The target is a bacterial plasmid stabilization protein.

Target sequence: MSRQVRWSNRAEKDLERLDRKVRQKIVAAVDRFAQTGQGDVKRLQGLKEETFRLRVGEWRVIFSQEETLLIVILRALPRSGAYHP

Starting antibody Fv, numbered sequentially along each chain: VH: EVQLVQSGAEVKKPGASVKVSCKASGYTSSYGSVHWVRQAPGQGLEWIGGIYLDDGDTKYRQKFQGRVTMTADTSTSTVYMELSSLRSEDTAVYYCARNPGFPDDAIASDALVVWGQGTLVTVSS VL: DVQVTQSPSSLSASVGDRVTITCRSSQSVLSKRGFNYLSWYLHKPGKAPQLLIYEASYRVSGVPDRFSGSGSGTDFTLTISSLQPEDFATYYCMQDKGDTFTFGQGTKVEIK

A model of the two together, with the target as the first chain:
Amino acid sequence: MSRQVRWSNRAEKDLERLDRKVRQKIVAAVDRFAQTGQGDVKRLQGLKEETFRLRVGEWRVIFSQEETLLIVILRALPRSGAYHP
Amino acid sequence: EVQLVQSGAEVKKPGASVKVSCKASGYTSSYGSVHWVRQAPGQGLEWIGGIYLDDGDTKYRQKFQGRVTMTADTSTSTVYMELSSLRSEDTAVYYCARNPGFPDDAIASDALVVWGQGTLVTVSS
Amino acid sequence: DVQVTQSPSSLSASVGDRVTITCRSSQSVLSKRGFNYLSWYLHKPGKAPQLLIYEASYRVSGVPDRFSGSGSGTDFTLTISSLQPEDFATYYCMQDKGDTFTFGQGTKVEIK
Repeated sequence: MSRQVRWSNRAEKDLERLDRKVRQKIVAAVDRFAQTGQGDVKRLQGLKEETFRLRVGEWRVIFSQEETLLIVILRALPRSGAYHP
Repeated sequence: EVQLVQSGAEVKKPGASVKVSCKASGYTSSYGSVHWVRQAPGQGLEWIGGIYLDDGDTKYRQKFQGRVTMTADTSTSTVYMELSSLRSEDTAVYYCARNPGFPDDAIASDALVVWGQGTLVTVSS
Repeated sequence: DVQVTQSPSSLSASVGDRVTITCRSSQSVLSKRGFNYLSWYLHKPGKAPQLLIYEASYRVSGVPDRFSGSGSGTDFTLTISSLQPEDFATYYCMQDKGDTFTFGQGTKVEIK
């Protein structure tokens, strides 16, 4: 079962700030998850949206599943709050 | 078909503050952002800042840092811009504008797609 | 801070003329994923600005095809292939690559 991936404008700007190797690693992990379901995924507590975190090394990818075949990438952030107090 | 409706014109004295509202009709997405742009008489468009609707994060042009605050009230689909310590050069028409953040358009940039009608703020002694 | 400069500041043209407006950014606005963070707006007195072109070259639905955008990186062009009476306005480019956005100073297109 293969799912489509859409990157939000904010997620695109998150990727822009990354080193090439990190960006490529994140994009590859997202594509693998969308295509196979493989990945370190955890549901986040969202009141009205199903929001999830895919862990990629020191990074986390925040996404929602809007439809059965559509994944929307919301953010690509460093792991943990050491980056945001 | 989102429309942005702004609050009415304001007349203020130097040193005062102004708070302009921007209400969305048909507001349906938390992915987007709302930005404020002004035009002073005889001048071009000037971006002031923006607020992301998913987490309330704000980005401001440095010249406004410390004088501007942008907030969102998702229960009323309304965004606010408050500008303090007003000066005569702050006299301008203030626009809010929305980037939907996607979801059906293939727009990957933060282009400003929907605009409010503008709010004239006049600062005079 | 990315600076954006338009040329010319104003121009006079007749209906049917080809109009070209340029926009130059002080830094590349090309994303590492292959699109440009540049958009074009039309602004008439008494009305809100209107988005015409996004990502340098894509027309918004409903914008006439006489409007076209081109360029990449630092140099961009808006072209109106055959100017119409409703096209007399001020045109702005805007960059949005970083956290802060920058408009060009505007190009006023006048009749005559």

Every structure and effect on binding described here is a computational prediction, not a measurement.

Problem: Rate heavy-chain A108→V / light-chain F35→Y for its predicted effect on the starting design's binding.

Solution: Beneficial, most likely, and this becomes the best design so far. In CDR-H3, A108 only grazes target N9 and E12, whereas V108 rests against R6, W7 and S8 and shares a backbone hydrogen bond with N9. In CDR-L1, the ring at 35 moves from target E12 to R6 and W7, hydrogen-bonding to the W7 backbone. Closer engagement of this strand plausibly helps, but neither substitution can be credited alone.

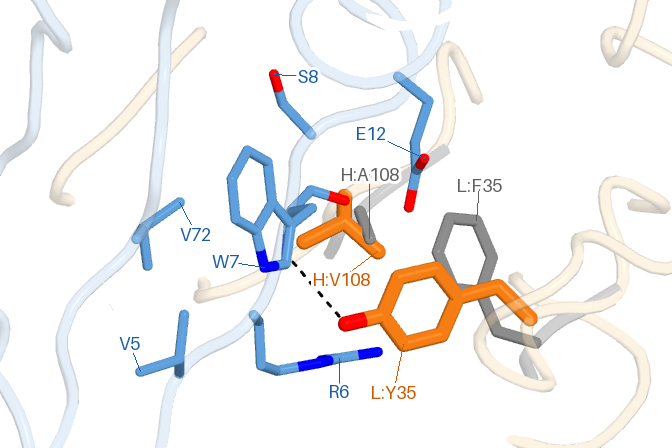
Heavy-chain A108→V / light-chain F35→Y near target R6, W7 and S8, with the old binder overlaid on the new pose (old side chains gray, new orange, target blue). Throughout, dashed lines are the polar contacts of just the one model drawn; the description keeps to bonds found in a majority of the models.

Problem: Classify the expected effect of heavy-chain F102→Y on affinity: enhancing, neutral or detrimental?

Solution: Neutral, by prediction, so F102 stays. This CDR-H3 ring trades contact with target V72 for E49, S64 and L74, apparently an even exchange.

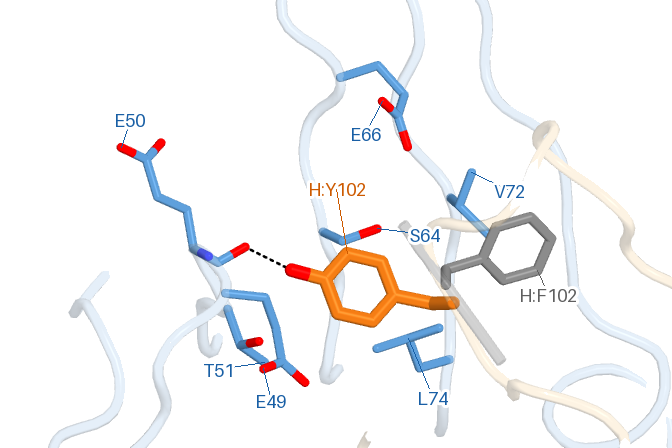
Heavy-chain F102→Y near target E49, S64, V72 and L74.

Problem: What happens to binding if we go with heavy-chain D57→Y / light-chain Y37→G?

Solution: Predicted binding is roughly unchanged, and neither is kept. Heavy-chain 57, in CDR-H2, only skims target R10 either way. Glycine in CDR-L1 gives up the packing and hydrogen bond to target N9, and light-chain Y35 lets go of target W7. The contacts do not explain why these losses cost so little.

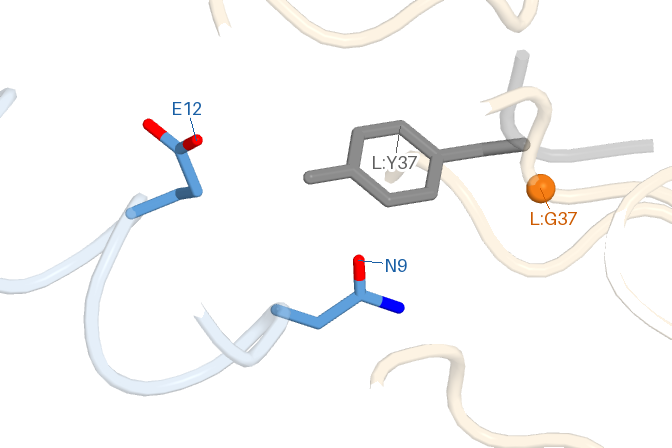
Light-chain Y37→G near target N9 and E12.

Problem: Does light-chain R33→L strengthen the binder's hold on the target?

Solution: No, modelled binding stays about where it was, and R33 remains. Leucine preserves this CDR-L1 position's packing against target W7 and E12, with a backbone hydrogen bond replacing the salt bridge to E12. Light-chain S31, K32 and Y37 also gain hydrogen bonds to that glutamate, perhaps offsetting the lost charge pair.

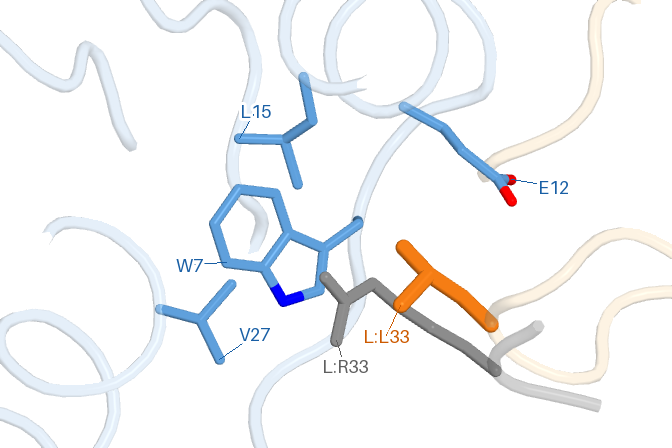
Light-chain R33→L near target W7, E12, L15 and V27.

Problem: Tell me whether the heavy-chain S29→N / A106→D variant gains or loses affinity.

Solution: It loses predicted affinity and is dropped. S29, in CDR-H1, hydrogen-bonds to target E49, and the backbone of A106, in CDR-H3, to target R6. Neither replacement holds a lasting contact. The pose shifts, parting heavy-chain Y31 and D54 from target R75. Either substitution could be responsible.

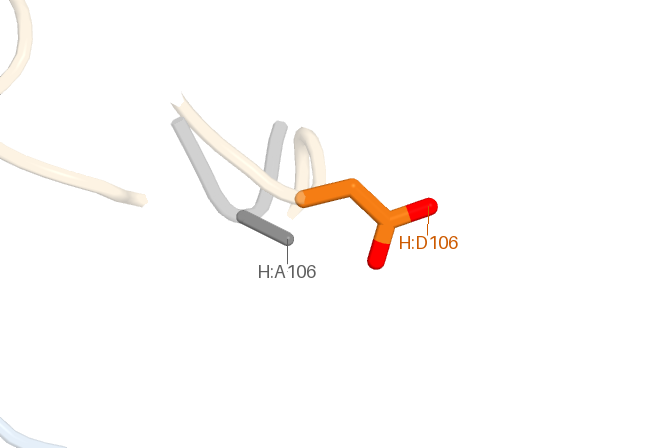
Heavy-chain A106→D, with the old binder overlaid on the new pose and no target residue near enough to draw.

Problem: Rate heavy-chain P103→F / light-chain G98→F as a change to predicted binding.

Solution: Neutral, most likely, so neither is adopted. In CDR-H3, proline leans on target E66, which phenylalanine hardly reaches. In CDR-L3, position 98 bonds to target K13 through its backbone with either residue. The added rings seem to find nothing useful to cover.

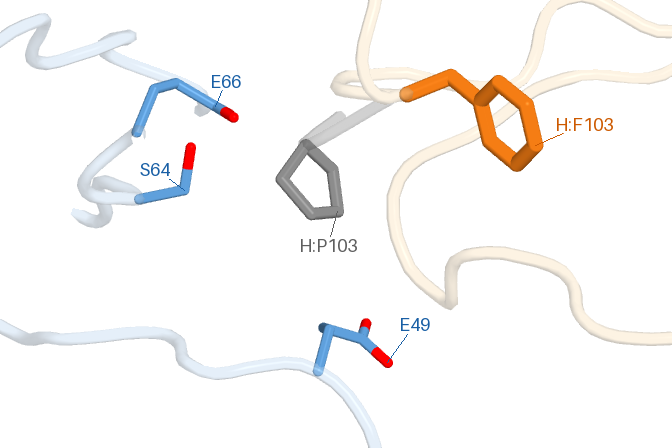
Heavy-chain P103→F near target E49, S64 and E66.

Problem: Is heavy-chain D55→Y / light-chain Y35→S enhancing, neutral or detrimental to affinity?

Solution: Detrimental, as computed, and the pair is discarded. D55, in CDR-H2, forms salt bridges with target R10 and R75. In a different pose, the tyrosine instead lies against target D14, R17, L77 and P78 and bonds to the A76 backbone. Light-chain S35 hydrogen-bonds to target N9 but lacks the ring that covered R6 and W7. Losing the charge, the ring or both may explain the decline.

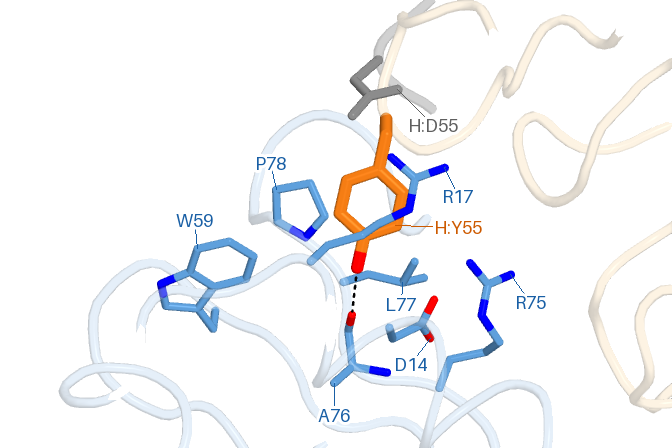
Heavy-chain D55→Y near target D14, R17, R75 and L77, with the old binder overlaid on the new pose.

Problem: What happens to binding with light-chain R33→F?

Solution: It is predicted to improve, making this the best design so far. Phenylalanine forfeits the salt bridge to target E12 but still packs against W7 and E12, and also reaches L15 in the helix. Light-chain S31, K32 and Y37 gain hydrogen bonds to target E12. Those appeared with leucine too, so the ring's broader hydrophobic contact is the likelier cause.

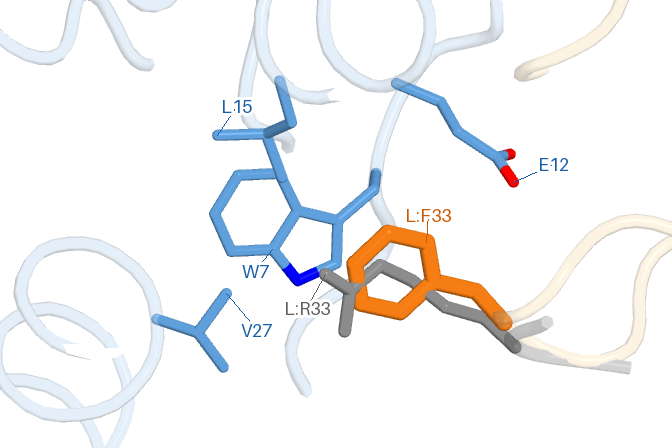
Light-chain R33→F near target W7, E12, L15 and V27.

Problem: Does heavy-chain Y52→D / A106→V tighten the hold on the target?

Solution: No, predicted binding gets far weaker, and neither is kept. Beforehand, Y52 in CDR-H2 lies against target R10, and the A106 backbone bonds to target R6. The variant cannot be placed reliably, so blaming the lost ring or the branched valine would be conjecture.

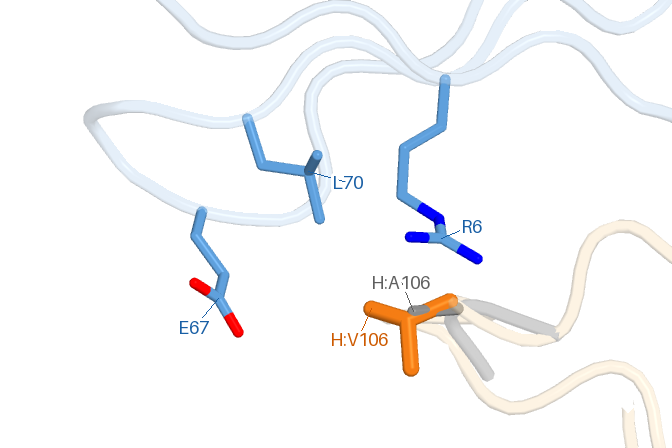
Heavy-chain A106→V with target R6, E67 and L70.

Problem: Tell me whether heavy-chain D57→E gains or loses affinity.

Solution: Neither; computed affinity is about the same, and D57 stays. The longer acid turns a glancing contact with target R10 into a salt bridge. Heavy-chain D55 already pairs with that arginine, so another acid may add little.

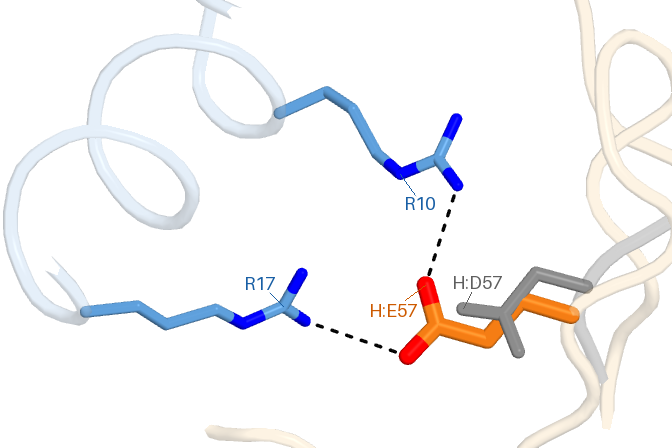
Heavy-chain D57→E near target R10 and R17.

Problem: Rate the predicted effect of heavy-chain A106→G / light-chain E55→D on binding.

Solution: Very harmful, most likely, so both are set aside. The shorter acid in CDR-L2 retains its salt bridge to target R6, but heavy-chain 106 loses its backbone hydrogen bond to that arginine. Glycine may loosen CDR-H3, although its effect is not isolated.

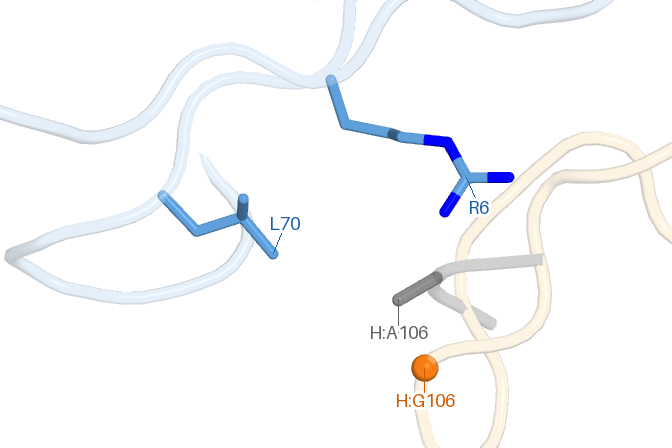
Heavy-chain A106→G near target R6 and L70.

Problem: Classify heavy-chain V108→S / light-chain Y35→F: enhancing, neutral or detrimental?

Solution: Strongly detrimental to predicted affinity, and the best design so far stands. Heavy-chain V108 packs along target R6, W7 and S8, while light-chain Y35 hydrogen-bonds to the W7 backbone. Serine is smaller and polar, and phenylalanine lacks the hydroxyl. Either could matter, but there is no dependable pose from which to read new contacts.

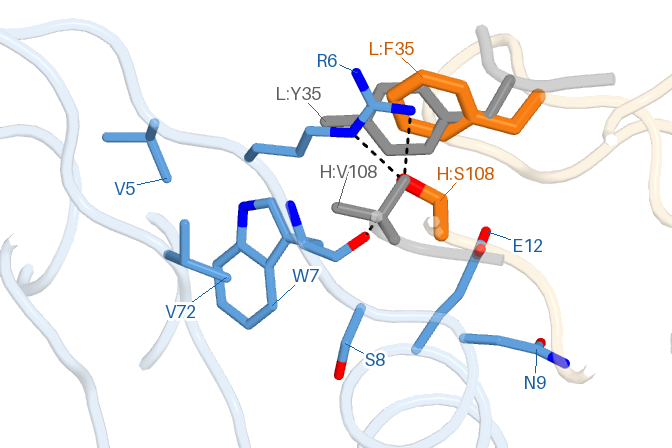
Heavy-chain V108→S / light-chain Y35→F with target R6, W7, S8 and N9.

Problem: What happens to binding if we choose heavy-chain Y52→F / D110→N?

Solution: Modelled binding gets much weaker, and the variant is dropped. F52 still rests on target R10, and N110, in CDR-H3, still hydrogen-bonds to target N9. Light-chain K32 and D96 lose backbone bonds to target E12 and N9, respectively. The missing hydroxyl or the missing charge near target K13 may matter, but the contacts hardly explain so large a fall.

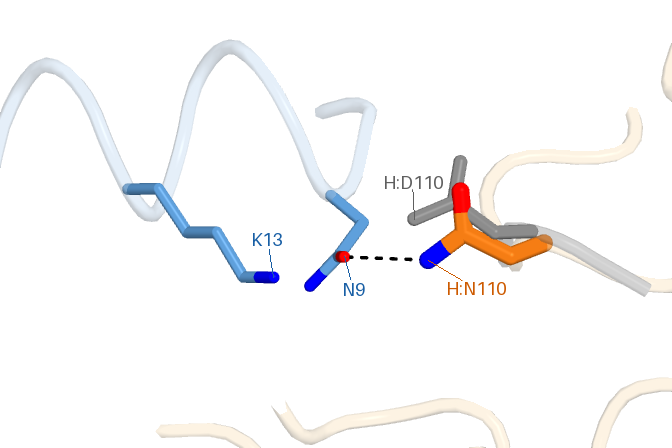
Heavy-chain D110→N near target N9 and K13.

Problem: Does heavy-chain S30→T / V108→G strengthen the binder's grip?

Solution: Yes, predicted binding strengthens, and this becomes the best design so far. In CDR-H1, T30 keeps the backbone bond to target E49, adds a side-chain bond to it and packs against L47, plausibly through its extra methyl. G108 sheds valine's packing but retains the backbone bond with target N9. Heavy-chain I107 takes over from A106 in bonding to target R6 and also meets V72, while light-chain Y35 loses its bond to target W7. Neither that bond nor valine's bulk seems essential here, though the credit cannot be divided between the substitutions.

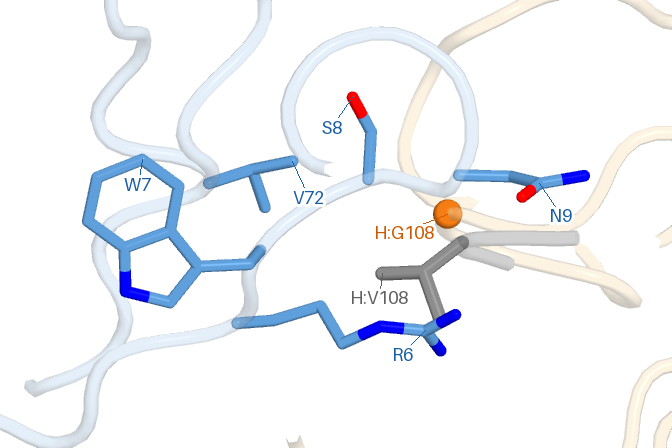
Heavy-chain V108→G near target R6, W7, S8, N9 and V72.

Problem: Tell me whether heavy-chain F102→Y / P103→F gains or loses affinity.

Solution: Neither; expected affinity is essentially unchanged, and the pair is not adopted. Either ring at 102 sits against target E49, S64 and L74, while position 103 merely goes from brushing target E66 to brushing E49. The extra hydroxyl and bulk again appear to find no useful partner.

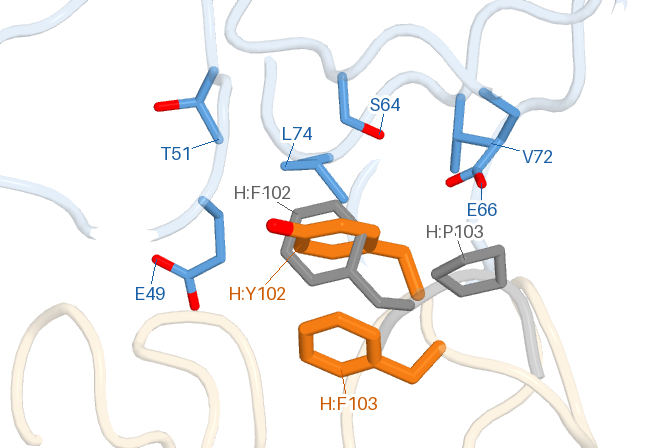
Heavy-chain F102→Y / P103→F near target E49, S64, E66 and L74.

Problem: Rate heavy-chain D54→S as a modification to predicted binding.

Solution: Harmful, most likely, so D54 stays. This CDR-H2 aspartate forms salt bridges with target R10 and R75, whereas serine scarcely reaches R75. Heavy-chain D57 picks up target R10, but heavy-chain T30 slips off target L47. An acid placed to reach both arginines appears hard to replace.

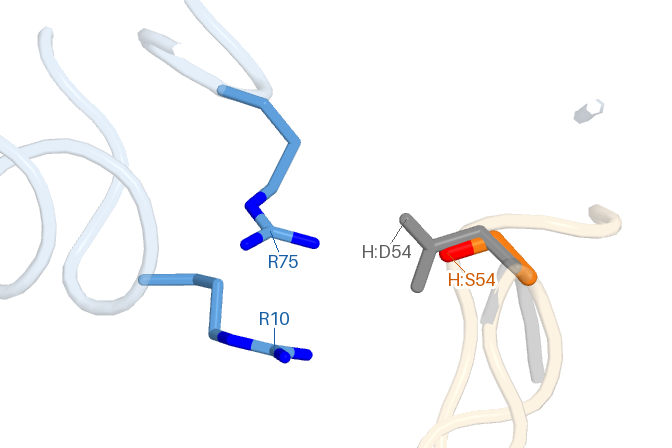
Heavy-chain D54→S near target R10 and R75.

The best design overall carries heavy-chain S30→T / A108→G and light-chain R33→F / F35→Y. Its interface is confidently modelled, and it is predicted to bind far better than the start.

Final sequence: VH: EVQLVQSGAEVKKPGASVKVSCKASGYTSTYGSVHWVRQAPGQGLEWIGGIYLDDGDTKYRQKFQGRVTMTADTSTSTVYMELSSLRSEDTAVYYCARNPGFPDDAIGSDALVVWGQGTLVTVSS VL: DVQVTQSPSSLSASVGDRVTITCRSSQSVLSKFGYNYLSWYLHKPGKAPQLLIYEASYRVSGVPDRFSGSGSGTDFTLTISSLQPEDFATYYCMQDKGDTFTFGQGTKVEIK

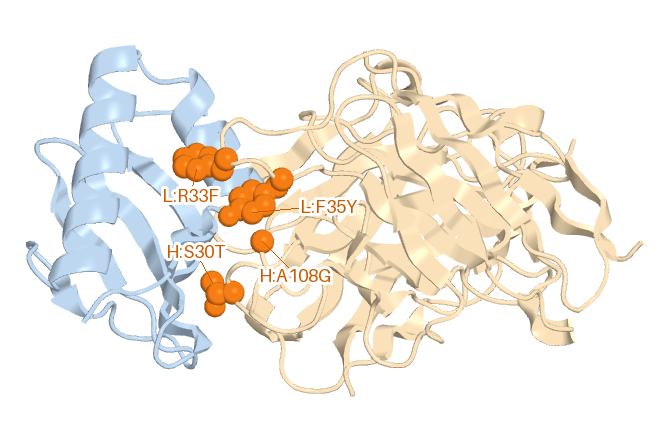
The final complex, with the target pale blue, the binder pale orange and side chains that differ from the start as orange spheres.

The predictions favor a binder that meets target R10 and R75 with acids at heavy-chain 54 and 55, while heavy-chain Y52 lies against R10. They favor an aromatic ring at light-chain 33 over target W7, E12 and L15. Of these, heavy-chain D54 and light-chain F33 have the clearest support, from single substitutions.

Paired substitutions suggest tyrosine at light-chain 35 against target R6, threonine at heavy-chain 30 beside target L47 and E49, and aspartate at heavy-chain 110 by target N9 and K13. CDR-H3 holds target R6 and N9 through its backbone, for which glycine suffices at 108, and the rings of heavy-chain Y31 and F102 cover the strand surface around target L74.

The predictions discourage removing the heavy-chain acids at 54, 55 and 110, or replacing heavy-chain Y52, heavy-chain A106 or light-chain Y35, although all but D54 are altered only alongside another substitution. Larger side chains at heavy-chain 57, 102 and 103 or light-chain 98 bring no expected gain.